Substitutions in a minibinder against squalene-hopene cyclase

The target was squalene-hopene cyclase from Betaproteobacteria, possibly a single domain of it.

Target sequence: MPHGSLVVITGLAAEARVAEGPGICAIATGADPLRLERELERALRDGARAVLSFGIAAGLEGGHETGTIVIPDEVIAGSDRYATDPHWSERMRVALTVADARPLAGVDAPLLHPADKVRLHESTGAVAADMESHHAARITLRTGRPFAALRVIADPAQRTIPTAAAVGMRPDGGVNLIAVLSSLLRDPSQLPALARVAFDARVAIQTLARCRRELGTAFEGH

Starting binder: MKKKEKKEKIKKYEKYIREARKELDEVMEYEDETDDDDDIDEIVAAAKIVLRFLERRVKKLAKK

This is the structural model for those sequences.
Amino acid sequence: MPHGSLVVITGLAAEARVAEGPGICAIATGADPLRLERELERALRDGARAVLSFGIAAGLEGGHETGTIVIPDEVIAGSDRYATDPHWSERMRVALTVADARPLAGVDAPLLHPADKVRLHESTGAVAADMESHHAARITLRTGRPFAALRVIADPAQRTIPTAAAVGMRPDGGVNLIAVLSSLLRDPSQLPALARVAFDARVAIQTLARCRRELGTAFEGH
Amino acid sequence: MKKKEKKEKIKKYEKYIREARKELDEVMEYEDETDDDDDIDEIVAAAKIVLRFLERRVKKLAKK
């Protein structure tokens, strides 16, 4: 991409740190759609040339385990469907040896329970879900600029997410340690599940880092 | 606390401890290639703090 920066939209601060590099404007939005819209619109006004949604996601289909890379042709949110850039997406899939281009679902609340993940898969055909991609797609495509998404499964479809993990996310994409501790102390039964979520997230973020290295500084592939 | 309730609480916490320890061992054994994933480290630290708290509580309950 010869002009302007590439904007990389993430949820977690850790995801934004993986994406950082020359010519990259990485924005951690912490699943806050107002912050996402504000920051992304500013970056587009400042001449950003393309937008990538980059981070971890929930798996919606059995067989998509922690670490599975998803580079969709389409982001779905309710009745809205947002096409990704076909050439950019295919270059990334080739570079990372990803065959599956099935859709990614955008949701506005965390998917804590497997039943909700199954219902979303059945209603949309999506294989993964996150909380940023549909907003990033909507805003970017209005400007006519390329949009793509690369997400890595953290919690597979059968995984339940404990409340402690959900309350621990700050608006800036960091972790509210006090909220996590308070939730665990109120209900210690969450402890094994929280440890598993931490493991899932670590594996998925390591996979994101490998993707970053293989795609190069502009997320273009070979 | 009644003797039956104490036994049930000890059993419940021992299950949480055992399961959490298994998960935490996996997370700690997984080698991190990124230089900075402090957010995940904070979640792991919180889990370790609560694990130690539960271990202490089980020991106190077992002595009574």
């Amino acid at each position: 991409m010869p002009h302007g920066s590439l904007v990389v939209i993430t949820g977690l601060a850790a995801e934004a740190r993986v994406a950082e590099g020359p010519g990259i404007c990485a924005i951690a939005t912490g699943a806050d759609p107002l912050r996402l819209e504000r920051e992304l619109e500013r970056a587009l006004r400042d001449g950003a040339r393309a937008v990538l949604s980059f981070g971890i996601a929930a798996g919606l289909e059995g067989g998509h385990e922690t670490g599975t890379i998803v580079i969709p042709d389409e982001v779905i949110a309710g009745s809205d469907r947002y096409a990704t850039d076909p050439h950019w997406s295919e270059r990334m899939r080739v570079a990372l040896t990803v065959a599956d281009a099935r859709p990614l679902a955008g949701v506005d609340a965390p998917l804590l329970h497997p039943a909700d993940k199954v219902r979303l898969h059945e209603s949309t055909g999506a294989v993964a879900a996150d909380m940023e991609s549909h907003h990033a797609a909507r805003i970017t495509l209005r400007t006519g600029r390329p949009f793509a998404a690369l997400r890595v499964i953290a919690d597979p479809a059968q995984r339940t997410i404990p409340t402690a993990a959900a309350v621990g996310m700050r608006p800036d994409g960091g972790v509210n340690l006090i909220a996590v501790l308070s939730s665990l102390l109120r209900d210690p039964s969450q402890l094994p599940a929280l440890a598993r979520v931490a493991f899932d997230a670590r594996v998925a973020i390591q996979t994101l880092a490998r993707c970053r290295r293989e795609l190069g500084t502009a997320f273009e592939g070979h | 606390m009644k003797k039956k309730e104490k036994k049930e609480k000890i059993k419940k916490y021992e299950k949480y401890i055992r399961e959490a320890r298994k998960e935490l061992d996996e997370v700690m054994e997984y080698e991190d290639e990124t230089d900075d994933d402090d957010d995940i480290d904070e979640i792991v630290a919180a889990a370790k703090i609560v694990l130690r708290f539960l271990e202490r509580r089980v020991k106190k309950l077992a002595k009574k």

Every structure and effect on binding described here came from a predictive model's assessment of the interface, and none was measured.

E23R/I49F was predicted to destabilize the complex greatly, so the starting binder remained the template. The binder's Glu23 had formed a salt bridge with the target's Arg196, and arginine put a like charge there instead. Repulsion was the likely cost, although Phe49, which lay against the target's Leu181 as isoleucine had, may have contributed.

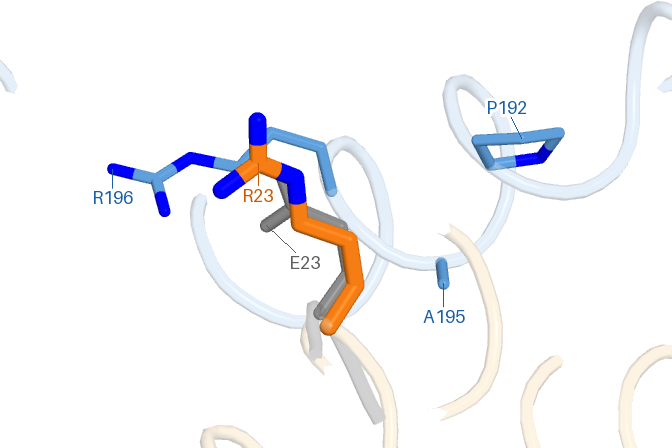
E23R near the target's Ala195 and Arg196, with the old side chain gray, the new one orange and target residues blue. The close-ups each come from a single predicted structure, whose polar contacts are dashed; only those that persist from model to model count as bonds in the text.

E23Y/D32S gave a better predicted binder and became the template. Tyr23, in the first helix, gave up the salt bridge but kept contact with the target's Ala195 and Arg196 and reached Phe199. Its ring plausibly suited this partly nonpolar surface. Ser32 lost aspartate's hydrogen bond to the target's Gln206, and the two effects could not be separated.

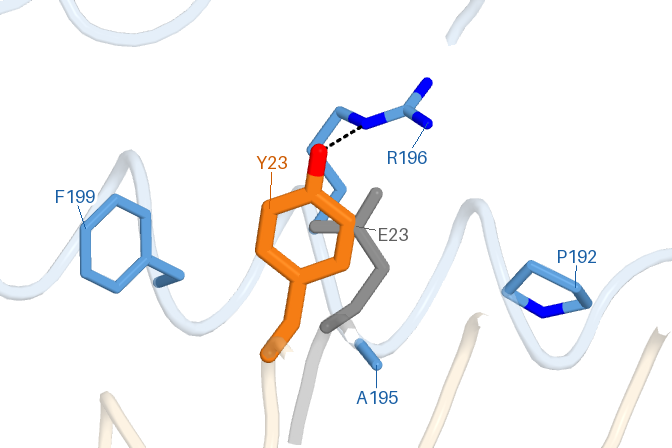
E23Y with the target's Ala195, Arg196 and Phe199.

Y16V/S32N was predicted to destabilize the complex and was dropped. The binder's Tyr16 had covered the target's Pro188, Ser189 and Pro192, whereas valine reached Leu191 and Pro192. Aromatic rings stack well on proline, so losing one may have mattered. Asn32, like serine, only grazed the target.

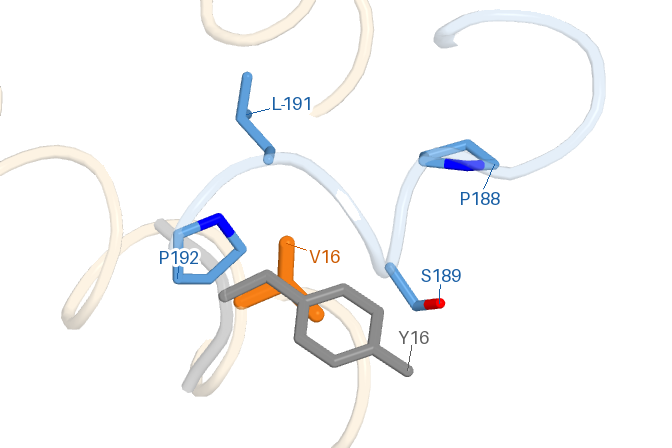
Y16V with the target's Pro188, Ser189, Leu191 and Pro192.

A poorer predicted binder also came from E26S/D41Y, which was discarded. Ser26 still touched the target's Phe199. In the second helix, however, Tyr41 found no stable partner where aspartate had paired with the target's Arg202. That lost salt bridge was a plausible cause.

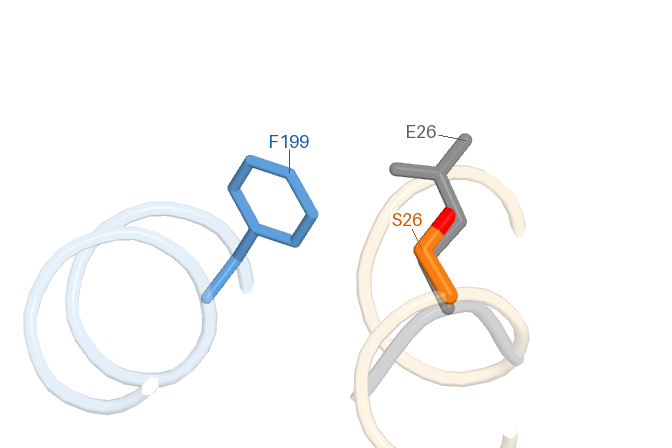
E26S beside the target's Phe199.

L24V/E26R left predicted stability essentially unchanged, and the template stayed. The shorter Val24 nearly withdrew from the target's Ala195, while Arg26 lay against Phe199 as glutamate had. Position 26 appeared to tolerate either charge, unless the two substitutions offset each other.

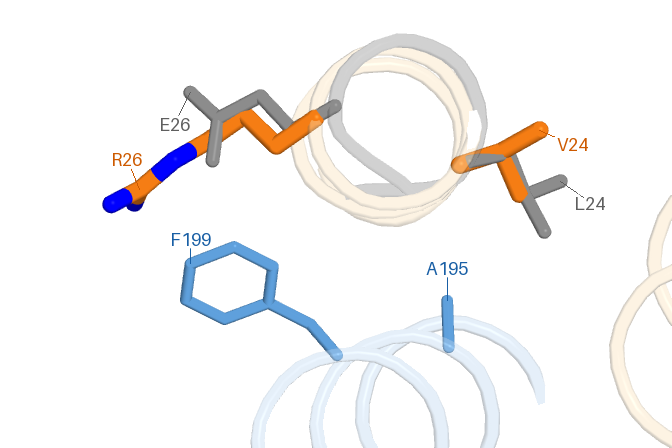
L24V and E26R with the target's Ala195 and Phe199.

With E31I/E33P, the model predicted a much less stable complex, and neither substitution was kept. Ile31 lost a backbone hydrogen bond to the target's Gln206. In the binder's loop, Pro33 met the target's Ile205 and Ala209 but gave up glutamate's salt bridge to Arg213. The lost polar contacts or proline's restricted backbone could have been responsible.

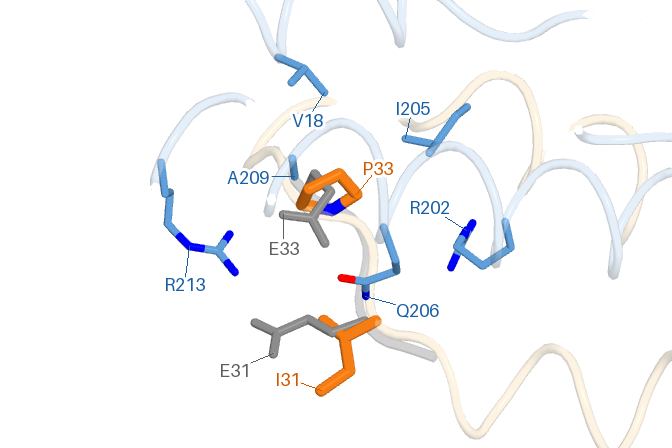
E31I and E33P near the target's Ile205, Gln206, Ala209 and Arg213.

I40V/V50F was predicted to stabilize the complex and was carried forward. Phe50 retained valine's contacts with the target's Leu184, Leu185 and Leu191 and added Pro188, probably filling this hydrophobic patch more completely. The smaller Val40 stayed against the target's Ala201 and Arg202 but left Ala198. The gain belonged to the pair, as neither was tested alone.

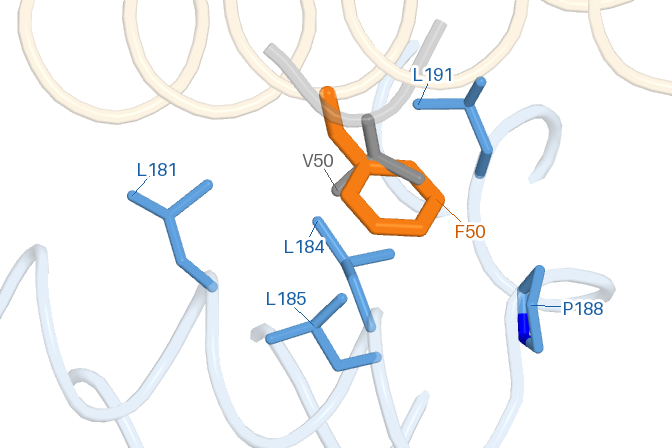
V50F among the target's Leu184, Leu185, Pro188 and Leu191.

E19I/D41E made a poorer predicted binder and was set aside. Ile19 still rested on the target's Pro192, and Glu41 preserved the salt bridge to Arg202. The contacts did not explain the decline, but retaining that charge pair was evidently no guarantee.

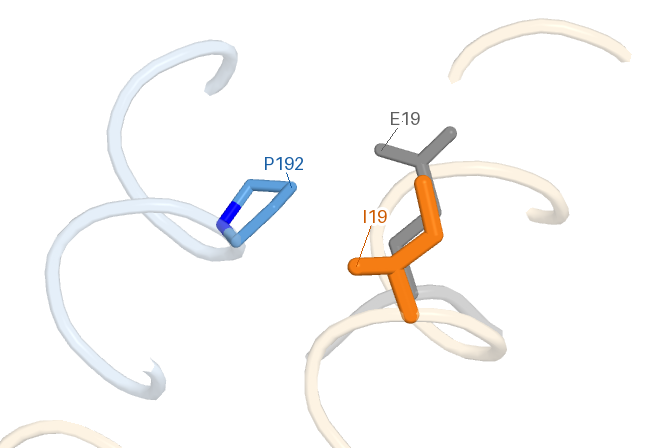
E19I beside the target's Pro192.

Y23F/E33H was predicted to destabilize the complex severely and was not adopted. The model could not place this variant reliably, so its contacts were unknown. In the template, Tyr23 hydrogen-bonded to the target's Arg196, and Glu33 paired with Arg213. Removing the hydroxyl, the negative charge or both may have caused the loss.

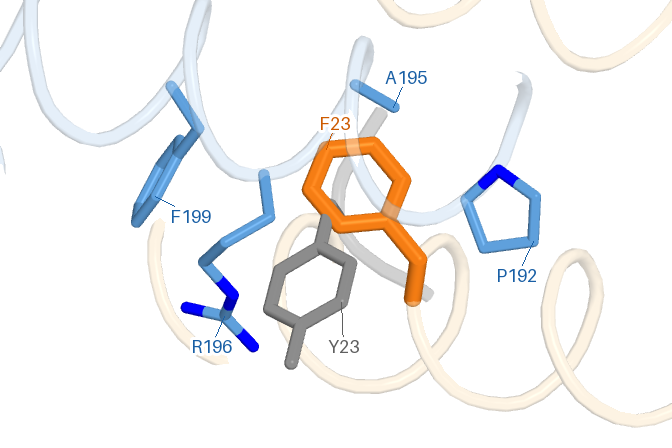
Y23F with the target's Ala195, Arg196 and Phe199.

D36A/F50G yielded a far poorer predicted binder, leaving the template in place. Gly50 had no side chain to fill the target's leucine patch and only brushed it. Glycine also tends to weaken helices. This seemed more consequential than Ala36, which exchanged a marginal contact with the target's Arg17 for one with Ala14.

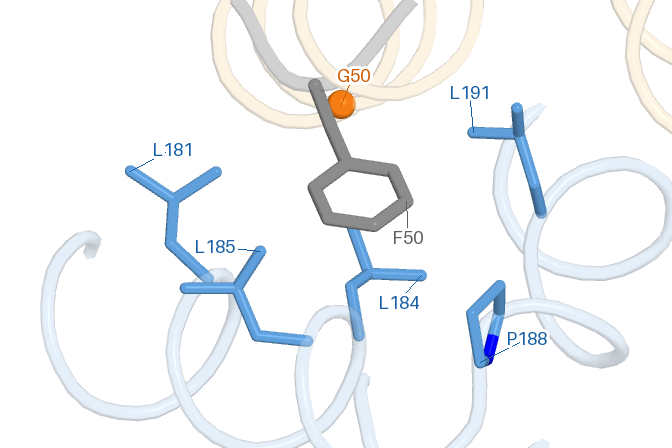
F50G with the target's Leu181, Leu184, Leu185, Pro188 and Leu191.

For E26K/D39E, the prediction was a more stable complex, and this variant became the template. Glu39, at the start of the second helix, kept aspartate's hydrogen bonds to the backbone of the target's Ala13 and Ala14, kept its contact with Leu12, and added packing against Ala13. Its extra length may have improved the fit to that loop and helix end. Lys26 remained on the target's Phe199, and its share of the gain was unclear.

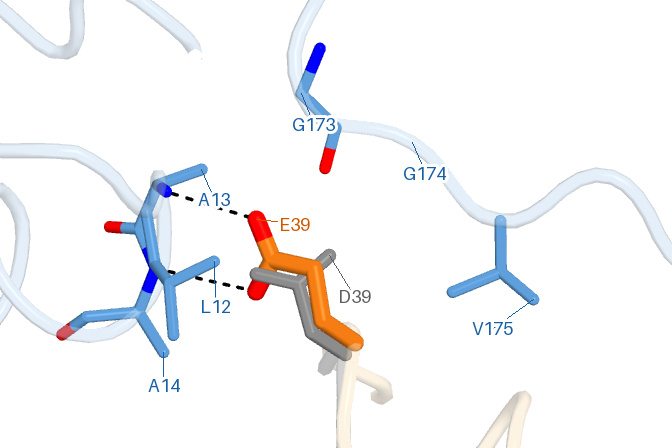
D39E near the target's Leu12, Ala13 and Ala14.

E31P/E33D was neither a better nor a poorer predicted binder and was not retained. Pro31 made a backbone hydrogen bond to the target's Gln206, and Asp33 formed a salt bridge with Arg213, where both glutamates had only skimmed the target in the current template. Such contacts at the exposed edge seemed to add little.

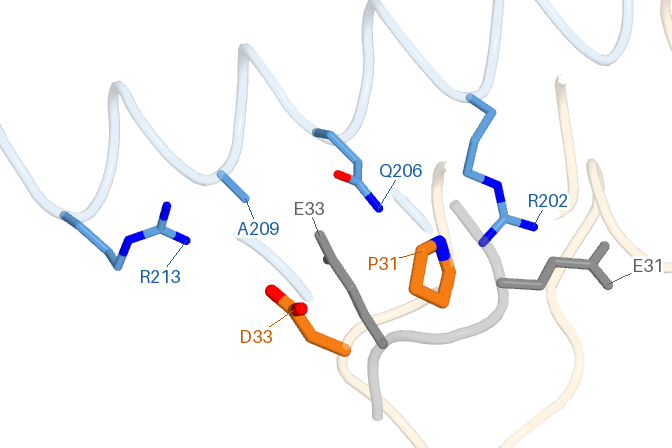
E31P and E33D near the target's Gln206 and Arg213, with the old binder superimposed on the new pose.

D36I/V58I had no appreciable effect on predicted stability, so the template held. Ile36 gained a backbone hydrogen bond to the target's Arg17 and contact with Val18, but the binder's Asp38 lost its salt bridge to Arg202. Gains and losses around the loop may have cancelled. Position 58 made no lasting target contact with either side chain.

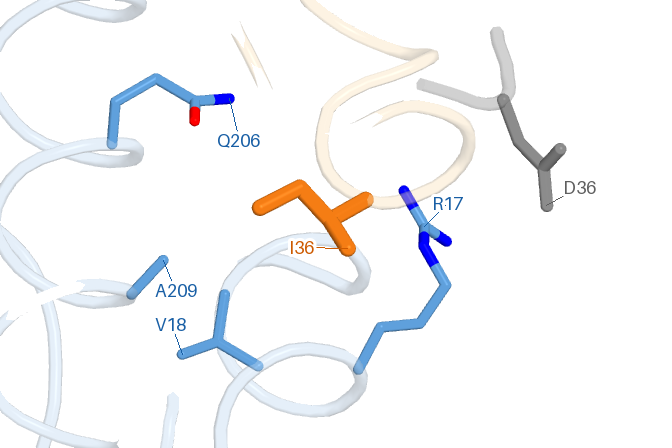
D36I near the target's Arg17 and Val18, with the old binder superimposed on the new pose.

V44P/L54N was predicted to destabilize the complex heavily and was rejected. No trustworthy pose emerged. The binder's Val44 had only just reached the target's Ala198, and Leu54 its Pro188 and Leu191, so the damage was perhaps to the binder's own fold. Proline disrupts helices, and asparagine is a poor replacement for a leucine that may support the core.

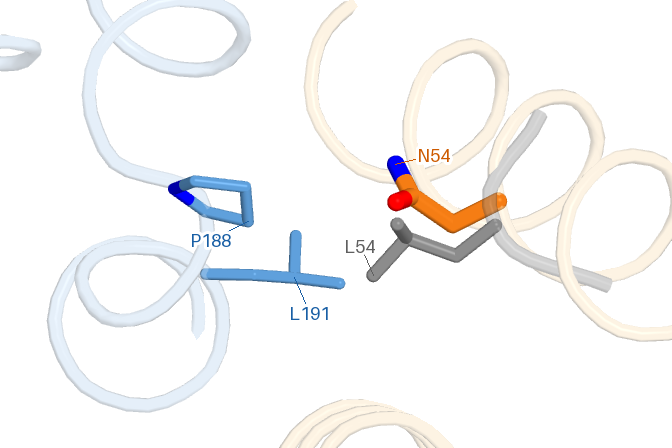
L54N near the target's Pro188 and Leu191, with the variant superimposed on the template's pose.

D35W/L54T, too, was a much poorer predicted binder and was abandoned. Neither aspartate nor tryptophan at loop position 35 engaged the target consistently, and Thr54 only grazed its Leu191. Elsewhere, the binder's Tyr23 lost its hydrogen bond to the target's Arg196. Both polar replacements of Leu54 had accompanied large losses, suggesting a structural role, although neither was isolated.

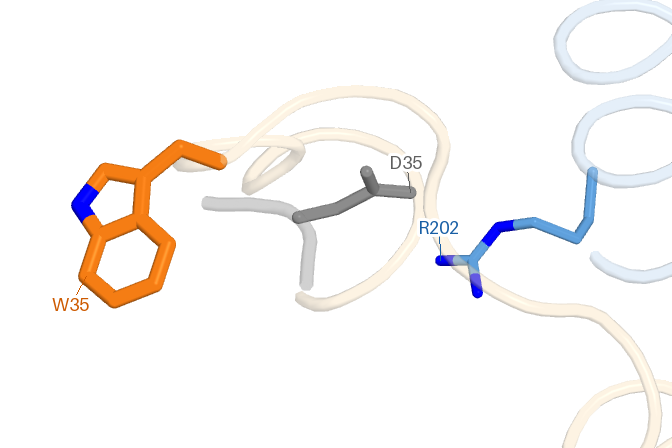
D35W with the target's Arg202.

Predicted stability hardly moved with D25E/I43L, and the template was kept. Position 25 stayed away from the interface. Leu43 lost isoleucine's contact with the target's Val175 but held on to Leu194 and Ala198, suggesting that either aliphatic shape suited this nonpolar site.

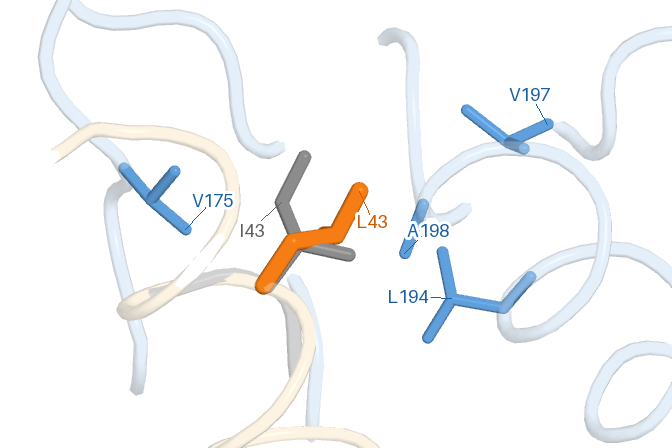
I43L among the target's Val175, Leu194 and Ala198.

E39Q/D41F was predicted to destabilize the complex and was not taken up. Gln39 spread onto the target's Gly173, Gly174 and Val175, trading the backbone hydrogen bond to Ala13 for one to Gly173. Phe41 lost the salt bridge to the target's Arg202. Removing two negative charges may have outweighed the wider contact.

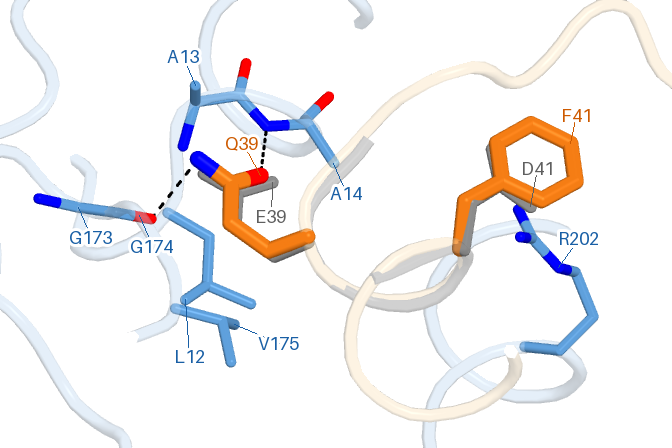
E39Q and D41F near the target's Ala13, Ala14, Gly173, Val175 and Arg202.

The best design carried E23Y/E26K/D32S/D39E/I40V/V50F. It was a far better predicted binder than the starting design, with a confidently modelled interface.

Final binder: MKKKEKKEKIKKYEKYIREARKYLDKVMEYESETDDDDEVDEIVAAAKIFLRFLERRVKKLAKK

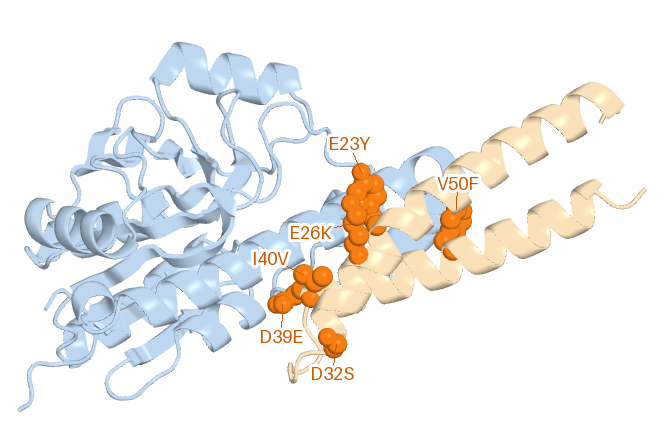
The final complex, with the target pale blue, the binder pale orange and the side chains that differ from the start as orange spheres.

Overall, the predictions favored aromatic and aliphatic side chains over the target's nonpolar helical surface. On the binder, Phe50 covered the target's Leu184, Leu185, Pro188 and Leu191, and Tyr16 its Pro188 and Pro192. Tyr23 combined a ring against the target's Phe199 with a hydrogen bond to Arg196, while Tyr30, never varied, also lay on Phe199. Position 43 accepted isoleucine or leucine against the target's Leu194 and Ala198.

Around this surface, the predictions favored glutamate at binder position 39, facing the backbone of the target's Ala13 and Ala14, and aspartate at 41, facing Arg202. They disfavored variants with a positive charge at 23, small residues at 16 or 50, a nonacidic residue at 33, proline at 44 or a polar residue at 54. Because substitutions came in pairs, each single-position preference remained an inference.